# Editing a nanobody against a Snodgrassella Imm11 family protein

## The starting design

The target was an Imm11 family protein from an unclassified Snodgrassella, possibly a single domain of it, and the binder was a 115-residue nanobody.

Target sequence: SFDFYRCCGFIVISPRLATLLSSYKDFLKDVQLLDANVVINGQNHSGFKALNILRMLSCIDVDKSDSEPLLANLPDSPLWFTKIVFKQNIVEDFCMARCQESEEHIVMSDKLRQFFIENNIKGIDL

Starting nanobody: QVQLQESGGGLVQAGGSLRLSCAASGSPVSEASVTWYRQAPGKQREWVATMIRGGTLIYASSVEGRFTLSRDNAKNTVYLQMNSLKPEDTAVYYCNLYRNRRSYWGQGTQVTVSS

A model of the two together, with the target as the first chain:
Amino acid sequence: SFDFYRCCGFIVISPRLATLLSSYKDFLKDVQLLDANVVINGQNHSGFKALNILRMLSCIDVDKSDSEPLLANLPDSPLWFTKIVFKQNIVEDFCMARCQESEEHIVMSDKLRQFFIENNIKGIDL
Amino acid sequence: QVQLQESGGGLVQAGGSLRLSCAASGSPVSEASVTWYRQAPGKQREWVATMIRGGTLIYASSVEGRFTLSRDNAKNTVYLQMNSLKPEDTAVYYCNLYRNRRSYWGQGTQVTVSS
Repeated sequence: SFDFYRCCGFIVISPRLATLLSSYKDFLKDVQLLDANVVINGQNHSGFKALNILRMLSCIDVDKSDSEPLLANLPDSPLWFTKIVFKQNIVEDFCMARCQESEEHIVMSDKLRQFFIENNIKGIDL
Repeated sequence: QVQLQESGGGLVQAGGSLRLSCAASGSPVSEASVTWYRQAPGKQREWVATMIRGGTLIYASSVEGRFTLSRDNAKNTVYLQMNSLKPEDTAVYYCNLYRNRRSYWGQGTQVTVSS
């Protein structure tokens, strides 16, 4: 089983991970936990949460990244990135955030990432 | 090139049903993850349900038991069956197809539920 499902800008987490993150300091300032139901082989699994990530940070070094306007006829449209270089040394105090430059991209603090490793969090990226 | 077309929206009274279709071309839906989102006026886009590649279905709690995902591979189409509709289900519904690390979006279909 998996604790973490990710697909195109959304994340669903297991009941186990939801419990761990609910008590992680300041996590709920960045993220709302929304109830989700997971169906595997016709069976319902309750207690899963979808993450509504509220925090926004500037995460992408646009100058070092390759991008083009999403809509070719509207040069001010949102950017679509073919190569992404992330900014170094983000100093804002956060747990989890979406990138302002591309909201499908999600970043975590080093502390939160280490917390996942220490708790053997297993994930699937779709 | 991948293209998506949503259809099946409309005006319905509370308690009624609609079936939305997300018809794809340029990519088989059986090899992708397909997600429905909705957006009501003045609100952020809200995740509704996802059919993950490999068959796992995930529903937001607000629609669980009322909405059902299904797929017809011959028509290359994913359906969202919406039963017991409520006025708060009123929104534009969007389909997203995710395959090979790329997202493709449809233009949306309007669902309006009157009281």

All structures and outcomes here were computed, and none was confirmed by experiment. Residues are numbered sequentially along each chain, not by an antibody scheme.

The nanobody's CDR2 lay along a target strand, with Leu57 and Tyr59 making backbone hydrogen bonds to target Val39 and Asn37. Framework Trp47 rested against target Phe10, Ala36 and Ala50, while CDR3 reached target Cys7, Cys8, Trp80 and Leu126. Each round edited the best design so far, called the working design.

## Round 1: T50W

Thr50 in CDR2, which lay against target Phe10, became tryptophan. The T50W variant was predicted to engage the target less strongly than the working design did. No reliable pose emerged, suggesting too little room for an indole ring.

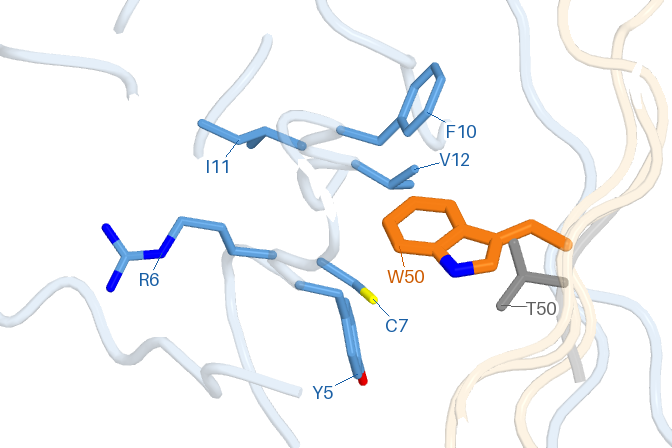
T50W near target Phe10 and Val12, with the old side chain gray, the new one orange and target residues blue. The close-ups each come from a single predicted structure, whose polar contacts are dashed; only those that persist from model to model count as bonds in the text.

## Round 2: Y98F

Y98F removed the hydroxyl from CDR3's Tyr98, which touched target Cys7, Cys8 and Leu126. Predicted binding was about the same, and tyrosine was retained. Phenylalanine kept both cysteine contacts and lost Leu126, apparently at little cost.

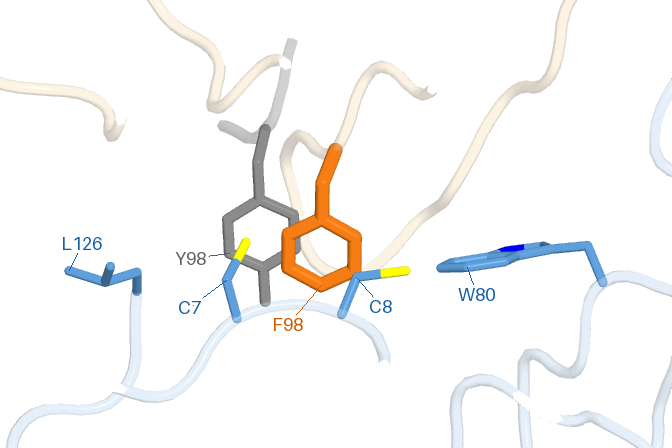
Y98F with target Cys7, Cys8, Trp80 and Leu126.

## Round 3: R53S, G54D, R101G and S103W

R53S and G54D altered CDR2, while R101G and S103W altered CDR3. Of the old residues, only Ser103 had a steady contact, with target Cys8. Predicted recognition improved, and this variant became the working design.

Trp103 spread across target Gly9, Arg98, Glu103 and Glu104. Gly101 grazed Glu104, while Ser53 and Asp54 made no lasting contact. Nearby, binder Ser33 met target Cys8 and Ile52 met Cys7, but Tyr37 lost its hydrogen bond to the Cys8 backbone and Tyr98 left Cys7. The broad indole surface plausibly helped, although the four edits were not separated.

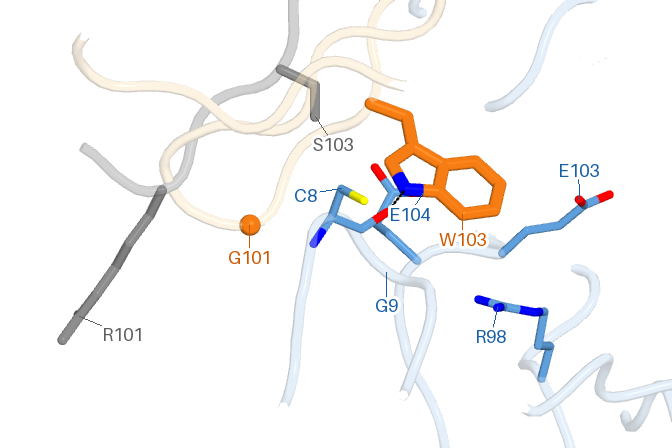
S103W and R101G with target Gly9, Arg98, Glu103 and Glu104.

## Round 4: Y98F

Y98F was applied to the new working design, where Tyr98 rested on target Cys8. The modelled interaction weakened, so tyrosine stayed. Phenylalanine touched both Cys7 and Cys8, leaving the decline unexplained by its contacts.

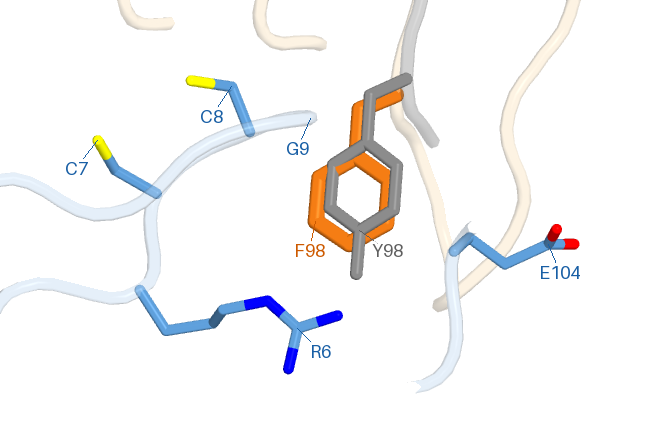
Y98F with target Cys7, Cys8 and Gly9.

## Round 5: S33R, T35R, L57A and Y59F

In CDR1, S33R replaced a residue touching target Cys8, and T35R one that only brushed it. In CDR2, L57A and Y59F changed the residues paired with target Val39 and Asn37. The variant was predicted to engage the target far less strongly and was discarded.

It had no dependable pose. Two long, positive side chains near target Arg6 may have been unwelcome, but any of the four edits could have contributed.

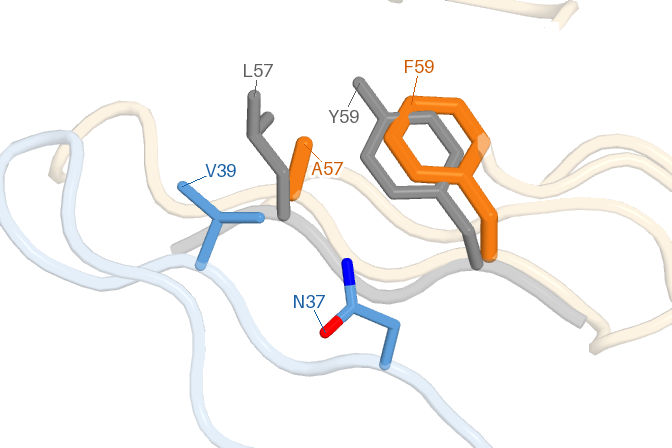
Y59F and L57A, laid onto the earlier pose, with target Asn37 and Val39.

## Round 6: G55L

Gly55 in CDR2, at the fringe of target Val39, became leucine. Set against the working design, the variant was expected to bind more weakly, and glycine remained. Leu55 did form a backbone hydrogen bond with target Asn41, so the contacts did not explain the loss. The loop may have needed glycine's flexibility.

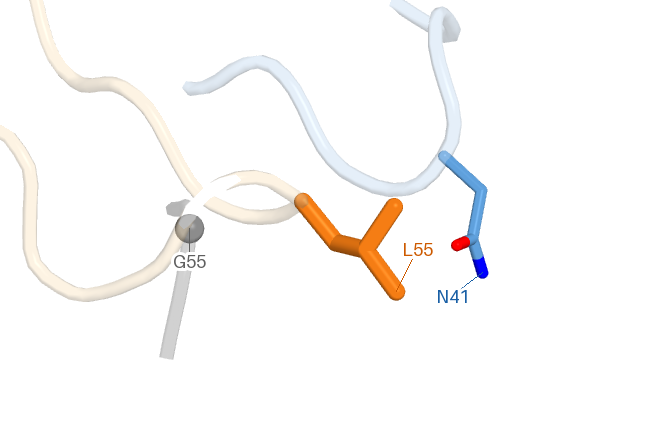
G55L with target Asn41.

## Round 7: I58Y

Ile58 in CDR2, nestled against target Val12 and Val38, became tyrosine. Predicted recognition was far poorer, and the edit was dropped. The complex could not be modelled with confidence. A patch of valines probably suited a compact aliphatic group better than a long ring with a polar tip.

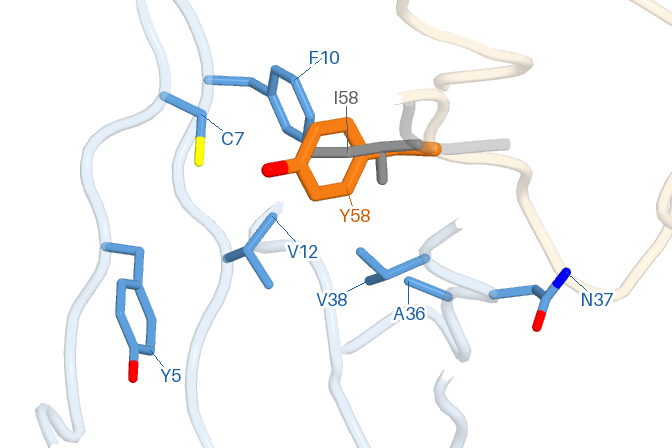
I58Y with target Phe10, Val12 and Val38.

## Round 8: Y59K

Lysine replaced binder Tyr59, which paired its backbone with target Asn37 and leaned on Val39. Once Y59K was introduced, the computed interaction weakened sharply, and tyrosine was kept. No convincing pose was found. Lysine can make the same backbone bond, so the likelier problem was exchanging a ring for a flexible, charged chain.

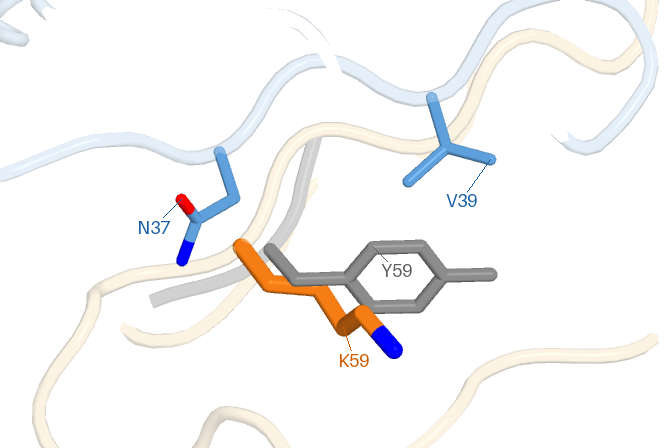
Y59K with target Asn37 and Val39.

## Round 9: S33D

Ser33 in CDR1, in contact with target Cys8, became aspartate. The variant was predicted to engage the target more strongly and became the working design. Asp33 lay against target Arg6 and formed a salt bridge with it. This charge pairing probably outweighed the accompanying loss of binder Ile52's contact with target Cys7.

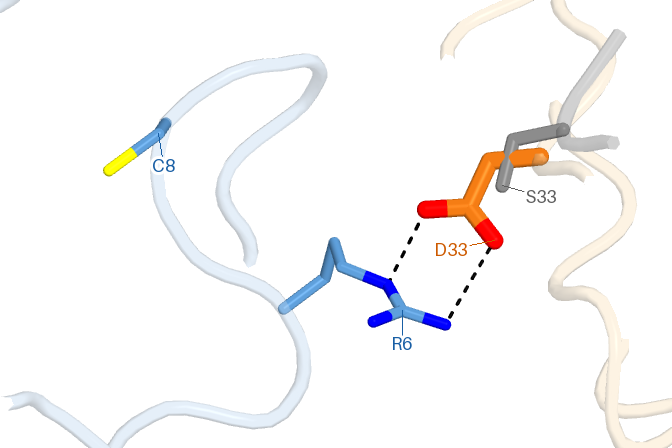
S33D with target Arg6 and Cys8.

## Round 10: Y59T

Binder Tyr59, still beside target Asn37 and Val39, became threonine. Compared with the working design, the variant had far weaker predicted binding and was set aside. Its placement was uncertain. Threonine generally suits strands, but was perhaps too short to cover Val39.

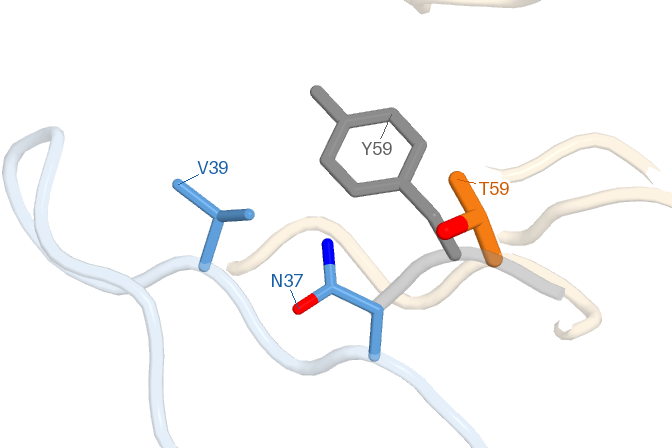
Y59T with target Asn37 and Val39.

## Round 11: Y98F

Y98F was made with Asp33 present and binder Tyr98 now touching target Cys8 and Gly9. Modelled recognition improved, and the edit was carried forward.

Phe98 touched only Gly9, while the backbone of binder Trp103 gained a hydrogen bond to target Glu104. Removing the hydroxyl may have let CDR3 settle differently. Because the same edit had earlier been neutral and then unfavorable, its value appeared to depend on the surrounding residues.

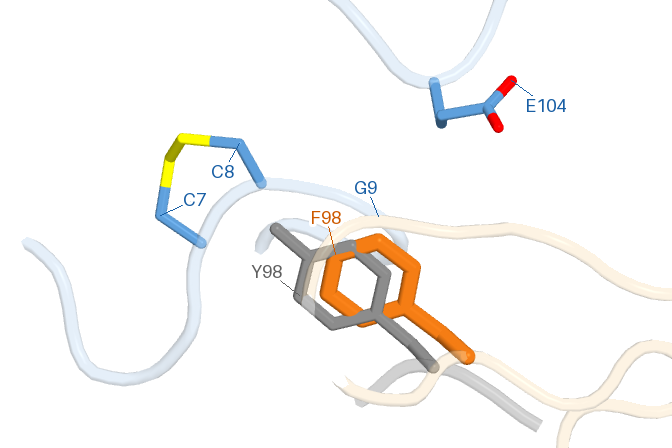
Y98F with target Cys8, Gly9 and Glu104.

## Round 12: Y59D

Aspartate replaced binder Tyr59 at its contact with target Asn37 and Val39. The predicted interaction weakened greatly, and tyrosine again stayed.

Asp59 preserved the backbone bond and added another hydrogen bond to Asn37, while binder Ser61 gained contact with target Asp35. The packing on Val39 was gone, however. Together with the lysine and threonine results, this suggested that covering Val39 mattered more than extra polar bonds.

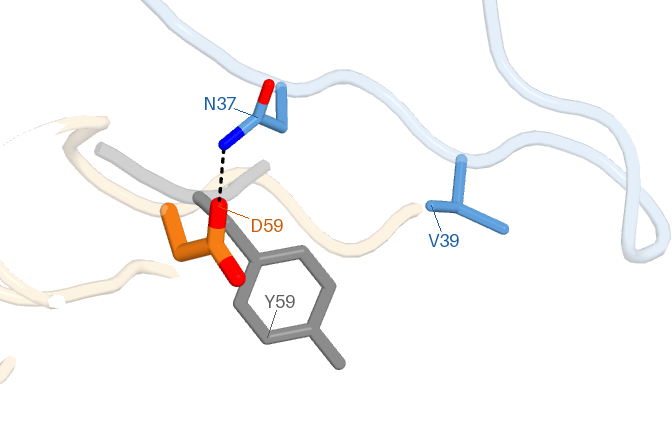
Y59D with target Asn37 and Val39.

## Round 13: R102S

Arg102 in CDR3, lying against target Trp80, became serine. The variant was expected to engage the target much less strongly and was not kept. It lacked a credible pose. Arginine can lay its long chain and flat, charged tip over an aromatic ring, and serine probably could not replace that contact.

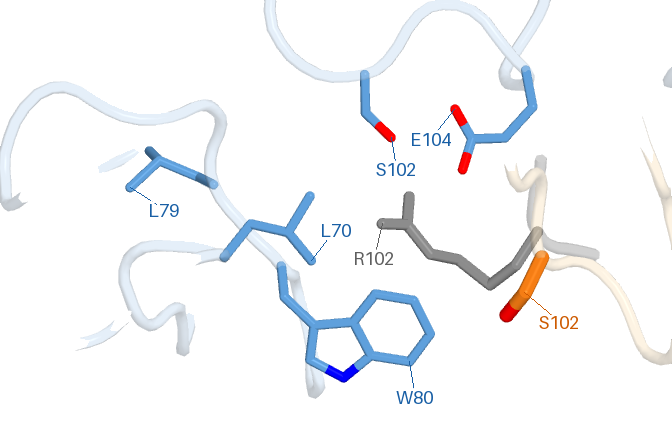
R102S, laid onto the earlier pose, with target Trp80 and Glu104.

## Round 14: T50F

Binder Thr50, still against target Phe10, became phenylalanine. Relative to the working design, predicted binding was far weaker, so threonine remained. As with tryptophan, no trustworthy pose resulted, again suggesting a space too tight for a ring.

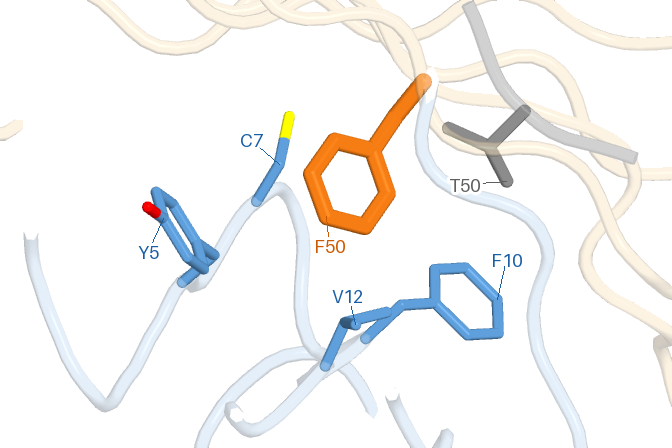
T50F with target Phe10 and Val12.

## Round 15: W103V

Valine replaced binder Trp103, which spanned target Gly9, Arg98, Glu103 and Glu104 and hydrogen-bonded to the last. Computed recognition was much poorer, and tryptophan was retained.

Val103 reached only Glu104, and the nanobody shifted. Binder Tyr37 regained its bond to the target Cys8 backbone and Ser61 touched Asp35. Target Arg6, however, lost its salt bridge with Asp33, its packing with Ile52 and its hydrogen bond with Ser53. The indole therefore seemed to steady the whole pose.

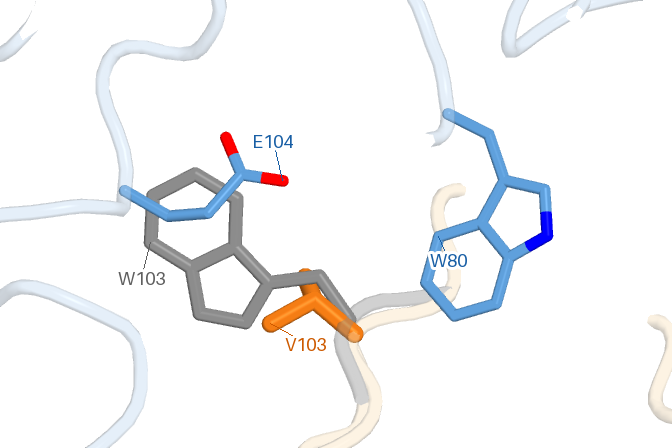
W103V, with the old binder laid onto the new pose, beside target Trp80 and Glu104.

## Round 16: D33G, F98Y, R102F and W103L

These edits replaced binder Asp33 at target Arg6, Phe98 at Gly9, Arg102 at Trp80, and Trp103 across Gly9, Arg98, Glu103 and Glu104. With all four introduced, the modelled interaction weakened severely, and the variant was rejected. No pose was well supported. Losing the salt bridge and the indole together was a plausible cause, but individual effects could not be assigned.

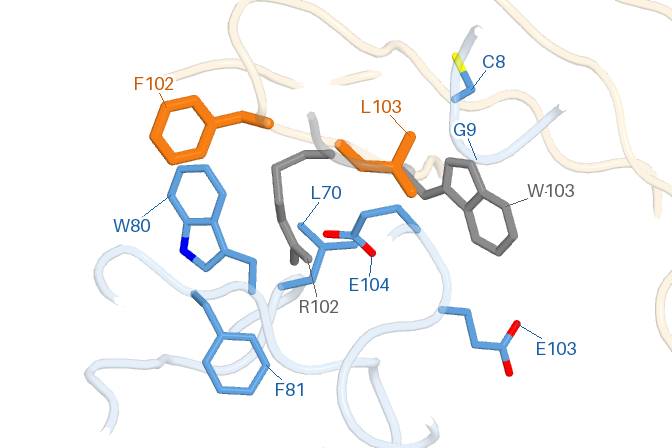
W103L and R102F with target Gly9, Trp80, Glu103 and Glu104.

## The resulting design

The best design came from round 11 and carried S33D, R53S, G54D, Y98F, R101G and S103W. Its interface was modelled with confidence, and its predicted binding was far better than that of the starting nanobody.

Final nanobody: QVQLQESGGGLVQAGGSLRLSCAASGSPVSEADVTWYRQAPGKQREWVATMISDGTLIYASSVEGRFTLSRDNAKNTVYLQMNSLKPEDTAVYYCNLFRNGRWYWGQGTQVTVSS

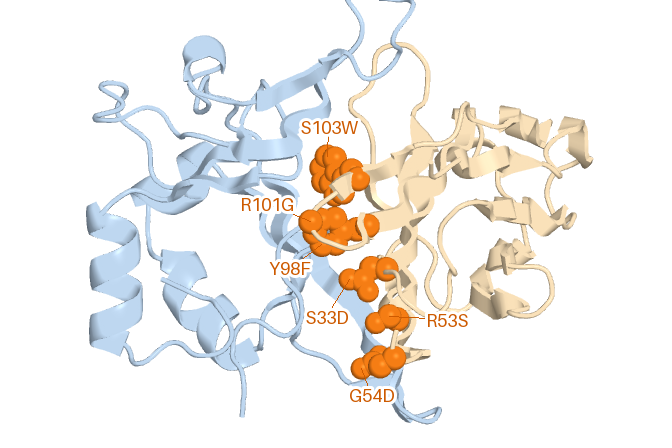
The final complex, with the target pale blue, the binder pale orange and side chains that differ from the start as orange spheres.

## What this target wants from a binder

The predictions favored CDR2 paired backbone to backbone with target Asn37 and Val39, with binder Tyr59 covering Val39 and a compact hydrophobic Ile58 against Phe10, Val12 and Val38. They favored a small Thr50 at target Phe10 and glycine at binder position 55. Framework Trp47 also lay on Phe10, although it was never varied.

Around the target's loops, they favored an acidic binder residue 33 facing Arg6, a long Arg102 against Trp80, and a broad Trp103 across Gly9, Arg98, Glu103 and Glu104. Phenylalanine at binder position 98 was preferred only once Asp33 was present.

They disfavored aromatic rings at binder position 50, tyrosine at 58, short or charged replacements at 59, and small side chains at 102 or 103. At positions 55 and 59, an added hydrogen bond was not enough to make a replacement favorable.